The target is a resolvase/invertase-type recombinase catalytic domain-containing protein from an unclassified Kitasatospora.

Target sequence: MRIAHPYPTGTRSASYLRCYPADTWRMRAHREMLSRHAVRIGLPEPVVFIDNGCRSFDPLPRLEELVQHAAAGHFGVVLVPGSWVFSLNDEEAHRVRSRLAAHGCHVLEPPHVRSRAGNRPG

Starting nanobody sequence: QVQLVESGGGSVQAGGSLRLSCAASGTISNIVLMGWFRQAPGKEREGVAALGTVLGSTYYADSVKGRFTVSLDNAKNTVYLQMNSLKPEDTALYYCAAAKSLLYDYSGPTSFDYWGQGTQVTVSA

Backbone model:
Amino acid sequence: MRIAHPYPTGTRSASYLRCYPADTWRMRAHREMLSRHAVRIGLPEPVVFIDNGCRSFDPLPRLEELVQHAAAGHFGVVLVPGSWVFSLNDEEAHRVRSRLAAHGCHVLEPPHVRSRAGNRPG
Amino acid sequence: QVQLVESGGGSVQAGGSLRLSCAASGTISNIVLMGWFRQAPGKEREGVAALGTVLGSTYYADSVKGRFTVSLDNAKNTVYLQMNSLKPEDTALYYCAAAKSLLYDYSGPTSFDYWGQGTQVTVSA
């Protein structure tokens, strides 16, 4: 089965991760999951941006930096484990996705394959 | 290679207002976060307000929410702190600070790389 590839060859990708409180194990696990997904869909290794130990309402300097790079045309895709990395407020998370999309940078969430009901990332 | 210069400090009575300014100069294209910190004598420096220079998001300490407003004038590369309803506990040395983009290491902890000299705010009862 051929995997559909919506992005042109040479598209650069980034990933964005956030958690609170700080958790290097969780950040490594999410980084690895996103890296595997990027390979699976034919994207190069993502450049990783992490705001480890930041709440969604704290200053997020790595998110600011990511958007600056997207505005400069450096990335066509941002991989995330879920939109909650941008904000726990859905409208704010949507604003970040829209801002990235306005720069030609599309947010991808890998499909969920978990079997446990009710297991949600924080 | 970034310089931050604060101004607008002074003495006011409780209930008054002040507007602080922080002019940024030098290689400022890589600044992603600008913020205001304050330090009262014998206390640790604390964050007051911050602004993301790309997304425009604003952040406030709980103690100043609703009273202080941070804003940015991109044309002047100047961040402002409008302080209303001032209280004696707002008395402190106020610092402007900026965080720059981290080249090739976007996983590092949040830190502010540049600091101004500080401007004194004194609020009398």
């Amino acid at each position: 089965m051929r995997i559909a590839h919506p992005y042109p060859t040479g598209t650069r990708s980034a990933s964005y991760l956030r958690c609170y409180p700080a958790d290097t194990w969780r950040m490594r696990a999410h980084r690895e999951m996103l890296s595997r997904h990027a390979v699976r869909i034919g994207l190069p290794e993502p450049v990783v941006f992490i705001d480890n130990g930041c709440r969604s309402f704290d200053p997020l300097p790595r998110l600011e930096e990511l958007v600056q790079h997207a505005a400069a045309g450096h990335f066509g895709v941002v991989l995330v484990p879920g939109s909650w990395v941008f904000s726990l407020n859905d409208e704010e998370a949507h604003r970040v996705r829209s801002r990235l999309a306005a720069h030609g940078c599309h947010v991808l969430e890998p499909p969920h394959v978990r079997s446990r009901a009710g297991n949600r990332p924080g | 290679q970034v310089q931050l210069v604060e101004s607008g400090g002074g003495s006011v009575q409780a209930g008054g207002s002040l507007r602080l300014s922080c002019a940024a100069s030098g290689t400022i294209s890589n600044i992603v976060l600008m913020g205001w910190f304050r330090q009262a004598p014998g206390k640790e420096r604390e964050g007051v307000a911050a602004l993301g220079t790309v997304l425009g998001s604003t952040y406030y300490a709980d103690s100043v929410k609703g009273r202080f407003t941070v804003s940015l004038d991109n044309a002047k590369n100047t961040v402002y702190l409008q302080m209303n309803s001032l209280k004696p506990e707002d008395t402190a040395l106020y610092y402007c600070a900026a965080a720059k983009s981290l080249l090739y290491d976007y996983s590092g902890p949040t830190s502010f790389d540049y600091w101004g000299q500080g401007t004194q705010v004194t609020v009398s009862a």

None of these binders has been made or assayed, so every structure and every effect on binding is a computed prediction.

The first variant combines Gly52Ala, Gly56Pro and Tyr59Met in the binder's CDR2 (residues are numbered sequentially along each chain). The modelled interface deteriorates sharply, and the starting sequence remains the working design. Before the swaps, both glycines only graze the target's Glu64, while Tyr59 lies against its Phe57, Asp58 and Pro59. Afterwards the binder cannot be placed with confidence. Glycine permits backbone angles that alanine and especially proline resist, so the loop may lose its shape, and methionine lacks tyrosine's flat packing face. Any of the three swaps could be responsible.

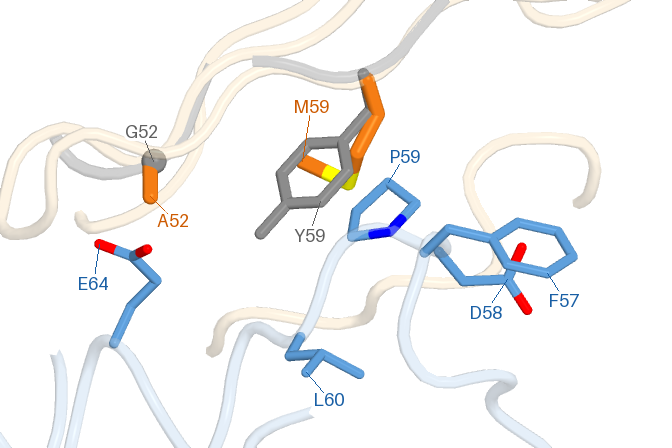
Tyr59Met and Gly52Ala, laid onto the earlier design's pose, with old side chains in gray, new ones in orange and target residues Phe57, Asp58, Pro59, Leu60 and Glu64 in blue. In every panel, a dashed line is a polar contact in that particular model; the text follows the consensus of the predictions, so the two can differ.

With Leu55Ile alone, also in CDR2, the modelled interface deteriorates severely. Leu55 nestles against the target's helical residues Leu63, Glu64, Val67 and Arg99, and its backbone hydrogen-bonds to Glu64. The isoleucine variant has no reliable pose and is dropped. The two side chains are equal in size and similarly hydrophobic, but isoleucine branches next to the backbone, which suggests that this site is selective for shape.

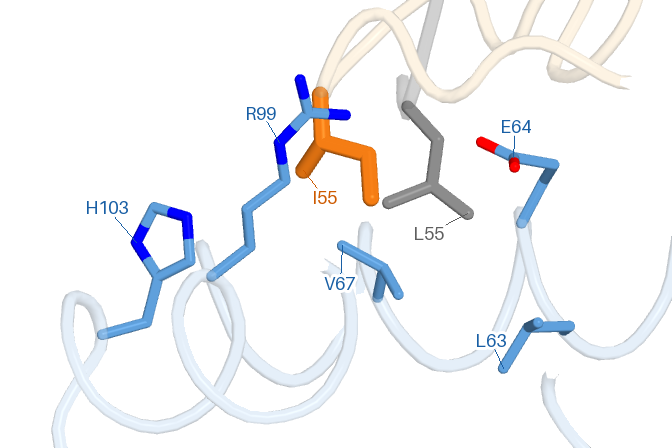
Leu55Ile beside target residues Leu63, Glu64, Val67, Arg99 and His103.

In CDR3, Ser101Tyr causes a large deterioration of the modelled interface, so serine stays. The small serine both touches the target's Glu65 and hydrogen-bonds to it, whereas the tyrosine variant yields no trustworthy arrangement of the complex. Tyrosine also carries a hydroxyl, but at the far end of a bulky ring, probably too far out to make the same bond without crowding the helix.

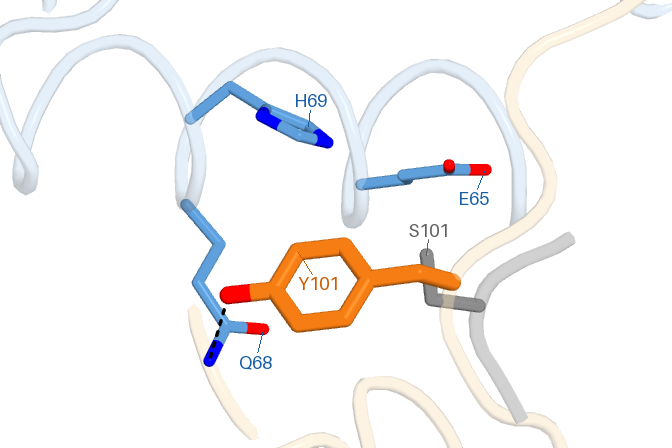
Ser101Tyr with the target's Glu65, Gln68 and His69.

A variant joining Val54Thr in CDR2 with Leu102Thr and Tyr106Ser in CDR3 leaves the modelled interface about level and is not adopted. Thr54 keeps valine's contact with the target's Val67 and adds hydrogen bonds to Glu64 and Gln68. Thr102 hydrogen-bonds to the target's Arg62, which leucine merely leaned on, and binder position 106 makes only glancing contact with either side chain. The pose shifts, bringing some new contacts but parting the binder's Val32 and Leu33 from the target's Pro61 and Pro59, respectively. The polar gains and packing losses may simply cancel.

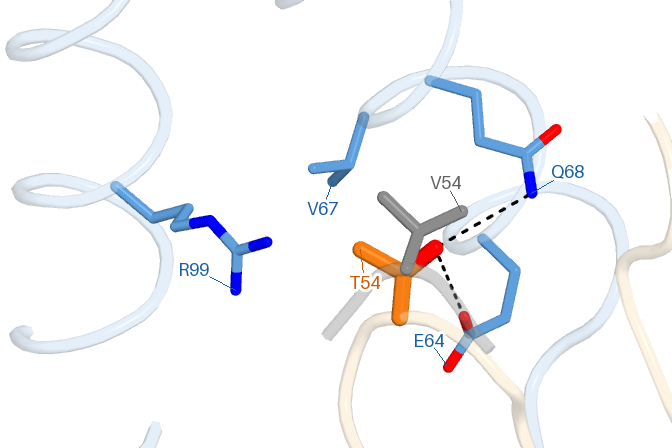
Val54Thr among target residues Glu64, Val67, Gln68 and Arg99.

When Ser57Arg in CDR2 is paired with Leu102Thr, the modelled interface improves, and both swaps enter the working design. Ser57 hardly reaches the target's Glu64, but the long arginine hydrogen-bonds to the target backbone at Ser56 and Phe86. Its guanidinium group is well suited to donating such bonds to exposed carbonyls. Thr102 gives up leucine's packing on the target's Arg62 while keeping the backbone bond to Glu65, and the binder's Val32 gains contact with target Glu64. Arginine offers the more visible explanation, although this variant does not separate the two swaps.

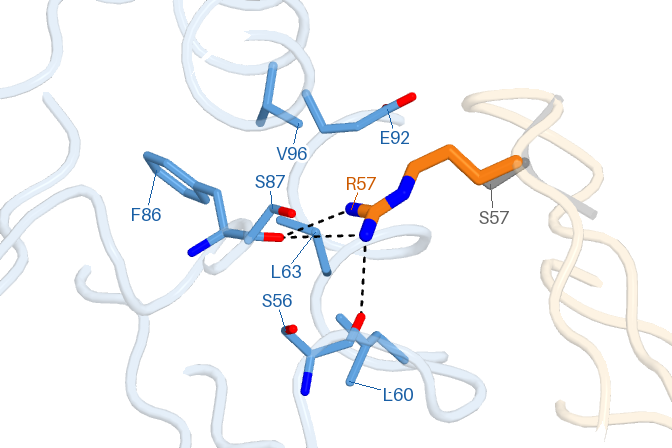
Ser57Arg with surrounding target residues, including Ser56, Leu60, Phe86 and Glu92.

Thr110Val in CDR3 improves the modelled interface and is carried forward. Replacing a hydroxyl with a methyl group preserves the side chain's shape while making it nonpolar. Threonine rests on the target's Pro61, and valine contacts both Pro61 and Arg62, plausibly a better match for the proline ring and the arginine's hydrocarbon stem. The neighboring loop also seems to settle: the backbones of the binder's Asp105 and Tyr106 now bond to target Arg62, and Tyr106 pairs main chain to main chain with Ile50 in a target strand. These gains evidently outweigh a lost contact between binder Leu33 and target Pro59.

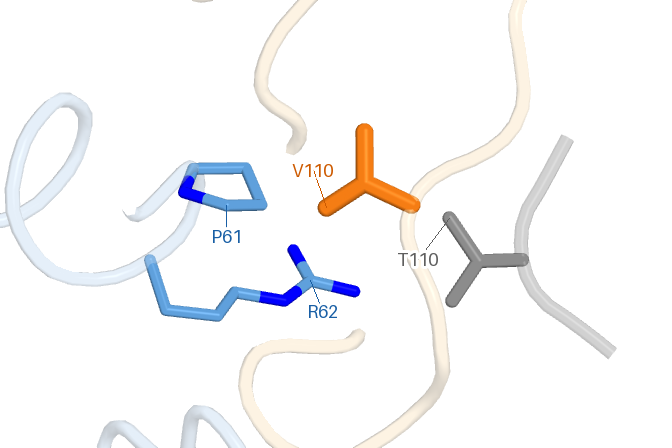
Thr110Val beside the target's Pro61 and Arg62, with the old binder laid onto the new pose.

Two CDR3 swaps, Leu103Phe and Asp105Glu, together make the modelled interface deteriorate, and neither is kept. Leu103 has no steady partner, whereas Phe103 lies against the target's His69 and makes a backbone bond to its Glu65. Glu105 forms a salt bridge with the target's Arg31 and touches Val48 and Ile50, but aspartate's backbone bond to Arg62 is gone. The pose also moves, and the binder's Arg57 loses its hold on target Ser56 and Asp58. The attractive new contacts appear to come at the expense of more useful ones.

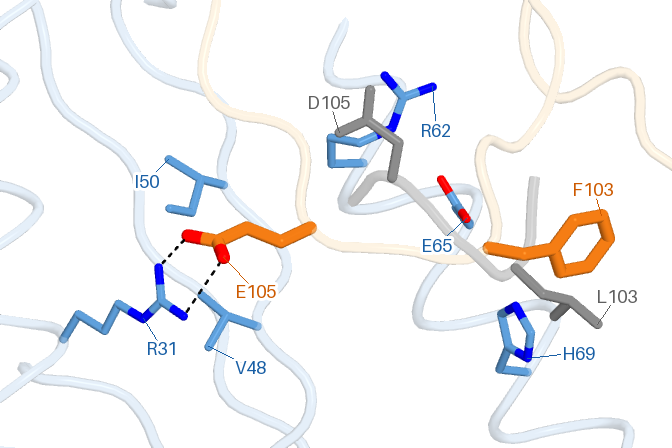
Leu103Phe and Asp105Glu with target residues Arg31, Val48, Ile50, Arg62, Glu65 and His69.

Given Asp105Glu by itself, the modelled interface again deteriorates, so the working design keeps aspartate. The longer side chain still reaches the target's Arg31, and the backbone bond to Arg62 is still lost. Although some contacts form elsewhere, the binder's Ile31 and Thr53 lose their backbone bonds to target Gln68 and Glu64, and its Arg57 leaves target Asp58. This swap therefore does harm even without Phe103, perhaps because reaching for the salt bridge tugs the loops out of register.

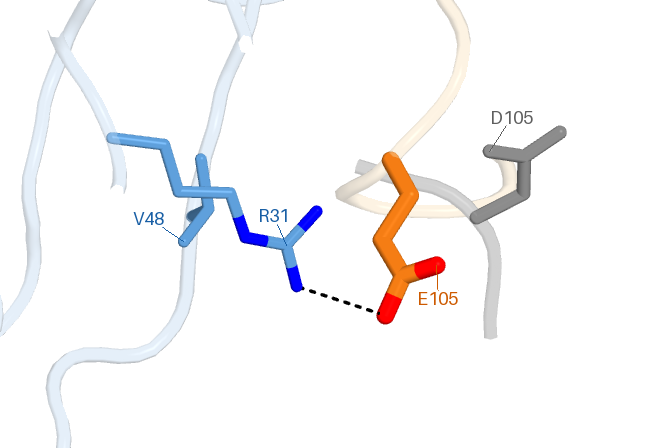
Asp105Glu near the target's Arg31 and Val48, with the old binder laid onto the new pose.

Another variant brings together Asn30Gly in CDR1 with Val54Tyr and Tyr59Trp in CDR2. The modelled interface improves, and all three join the working design. Tyr54 retains valine's backbone bond to the target's Glu64 and its packing on Val67 and Gln68, then extends to Ala71 and Arg99 and hydrogen-bonds to His103. A ring tipped with a hydroxyl suits this site, covering helical surface and finding a polar partner beyond it. The binder's Thr53 also gains a hydrogen bond to target Gln68. Like their predecessors, Gly30 only brushes the target's Gln68 and Trp59 sits on its Pro59. The contacts point toward Tyr54, but its contribution is not isolated.

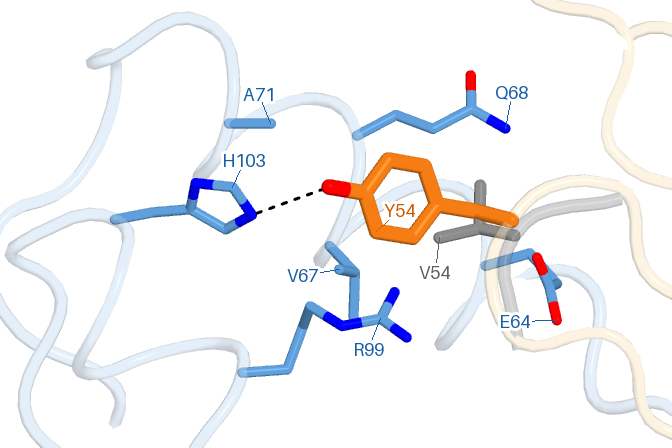
Val54Tyr with the target's Glu64, Val67, Gln68, Ala71, Arg99 and His103.

Combining Gly52Leu in CDR2 with Leu103Asp and Ser107Gln in CDR3 makes the modelled interface deteriorate drastically. In the working design, which stays as it is, Gly52 skims the target's Pro59 and Glu64, Leu103 has no lasting contact, and Ser107 lies against target Ile50. No dependable pose emerges for the variant, so the cause is uncertain. Leucine or glutamine may be too large for its site, or aspartate may be repelled by the target's Glu65. Both variants that replace Gly52 have fared very poorly, though each carries other swaps.

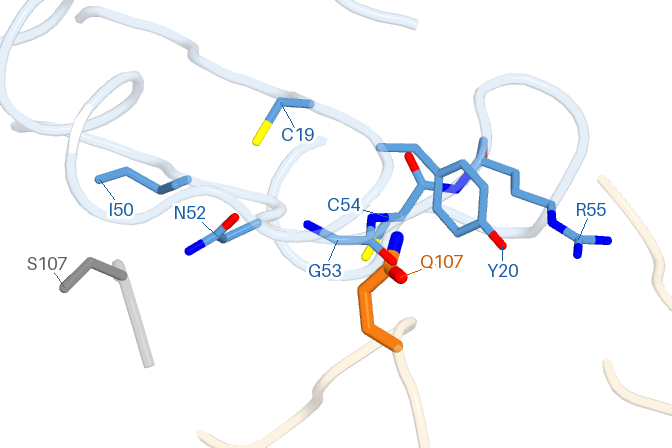
Ser107Gln, laid onto the earlier design's pose, near target residues including Tyr20, Ile50, Asn52 and Arg55.

The single CDR2 swap Arg57Leu leads to a deterioration of the modelled interface and is set aside. Leucine keeps contact with the target's Asp58 and adds Leu60, but its side chain cannot hydrogen-bond to the backbone of Ser56 or Phe86. Arginine's reach and polar tip seem to be worth more here than extra hydrophobic packing.

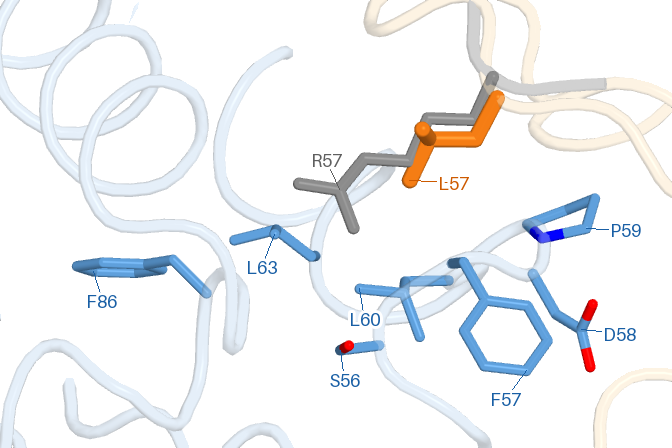
Arg57Leu amid target residues including Ser56, Asp58, Leu60 and Phe86.

After Gly30Tyr in CDR1, the modelled interface is essentially unchanged in quality, and glycine stays. Where glycine scarcely meets the target's Gln68, tyrosine makes a backbone bond to it and rests against His69. These added contacts bring no clear predicted benefit, possibly because they lie at the exposed rim of the interface.

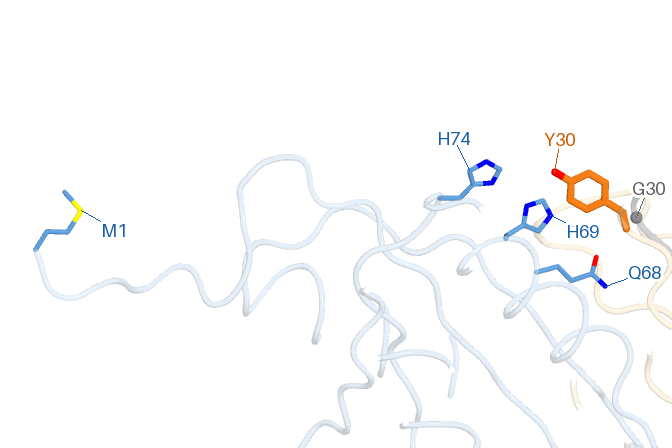
Gly30Tyr with target residues Met1, Gln68, His69 and His74.

At the adjacent binder position, Ile31Asn makes the modelled interface deteriorate and is not retained. Ile31 bonds through its backbone to the target's Gln68, while asparagine holds no steady contact. The bond from binder Tyr54 to target His103 disappears too. Since asparagine has the same backbone atoms, the hydrophobic side chain probably acts indirectly, holding CDR1 and the neighboring CDR2 in position.

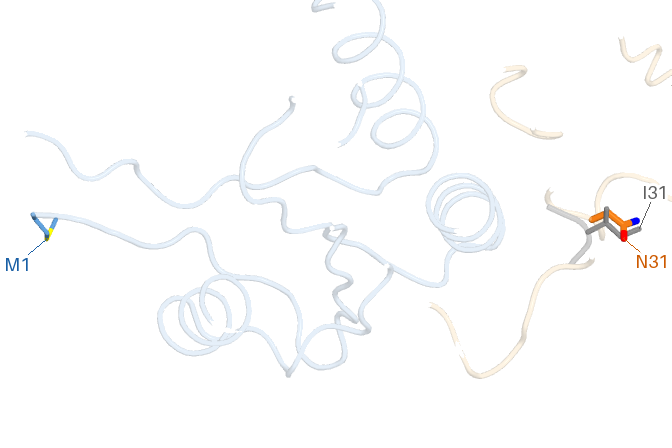
Ile31Asn shown with the target's Met1.

Under the CDR1 pair Gly30Arg and Leu33Arg, the modelled interface deteriorates greatly, and the variant is discarded. Arg30 remains at the fringe of the target's Gln68, and Arg33 touches target Pro59 as well as leucine's partner, Pro61. The binder's Thr53 loses its bond to target Gln68, and its Arg57 exchanges target Asp58 for Glu92. Such modest changes do not explain so large a decline. One possibility is the cost of burying a charge against prolines that cannot compensate for it.

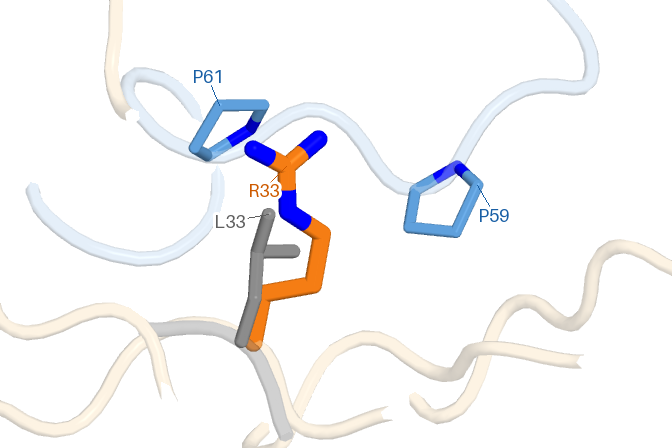
Leu33Arg next to the target's Pro59 and Pro61.

With Gly108Pro in CDR3, the modelled interface deteriorates, and the working design keeps glycine. Proline preserves this position's backbone bond to the target's Arg62, but the binder's Tyr106 loses both its own backbone bond to Arg62 and its packing on Glu65. Farther off, binder Tyr54 parts from target Arg99. The rigid ring likely bends the loop enough to displace other residues.

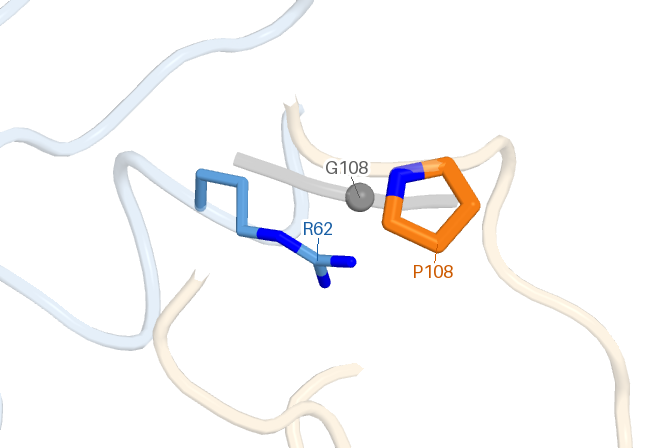
Gly108Pro beside the target's Arg62.

The best design overall carries Asn30Gly, Val54Tyr, Ser57Arg, Tyr59Trp, Leu102Thr and Thr110Val. Its modelled interface improves greatly on that of the starting nanobody, and its pose is predicted with confidence.

Final sequence: QVQLVESGGGSVQAGGSLRLSCAASGTISGIVLMGWFRQAPGKEREGVAALGTYLGRTWYADSVKGRFTVSLDNAKNTVYLQMNSLKPEDTALYYCAAAKSTLYDYSGPVSFDYWGQGTQVTVSA

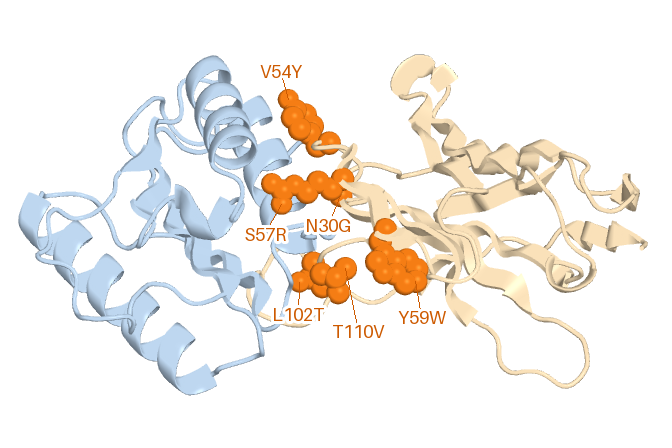
The whole final complex, with the target in pale blue, the binder in pale orange and the side chains that differ from the start as orange spheres.

The predictions favor a binder that grips the target helix from Pro61 to His69 with all three loops. In CDR2, they favor leucine at 55 against target Leu63, Glu64 and Val67, and arginine at 57 to reach the target backbone at Ser56 and Phe86. Tyrosine at 54, stretching to target His103, and an aromatic ring at 59 over target Pro59 also fit, although the evidence comes from combined swaps. In CDR1, the hydrophobic Val32 and Leu33 cover target Pro61, and Ile31 appears to support a backbone bond to target Gln68. In CDR3, the preferences are a small serine at 101 facing target Glu65, a nonpolar valine at 110 on target Pro61 and Arg62, and a stretch from Asp105 to Gly108 whose backbone can bond to target Arg62 and Ile50.

The predictions disfavor branching next to the backbone at binder position 55, a bulky ring at 101, a longer acid at 105, proline at 108, asparagine at 31 and leucine at 57. With less certainty, they also argue against replacing Gly52 or putting a charge at 33. Added contacts alone do not ensure better predicted binding: the favored swaps extend the interface while leaving its network of backbone hydrogen bonds largely intact.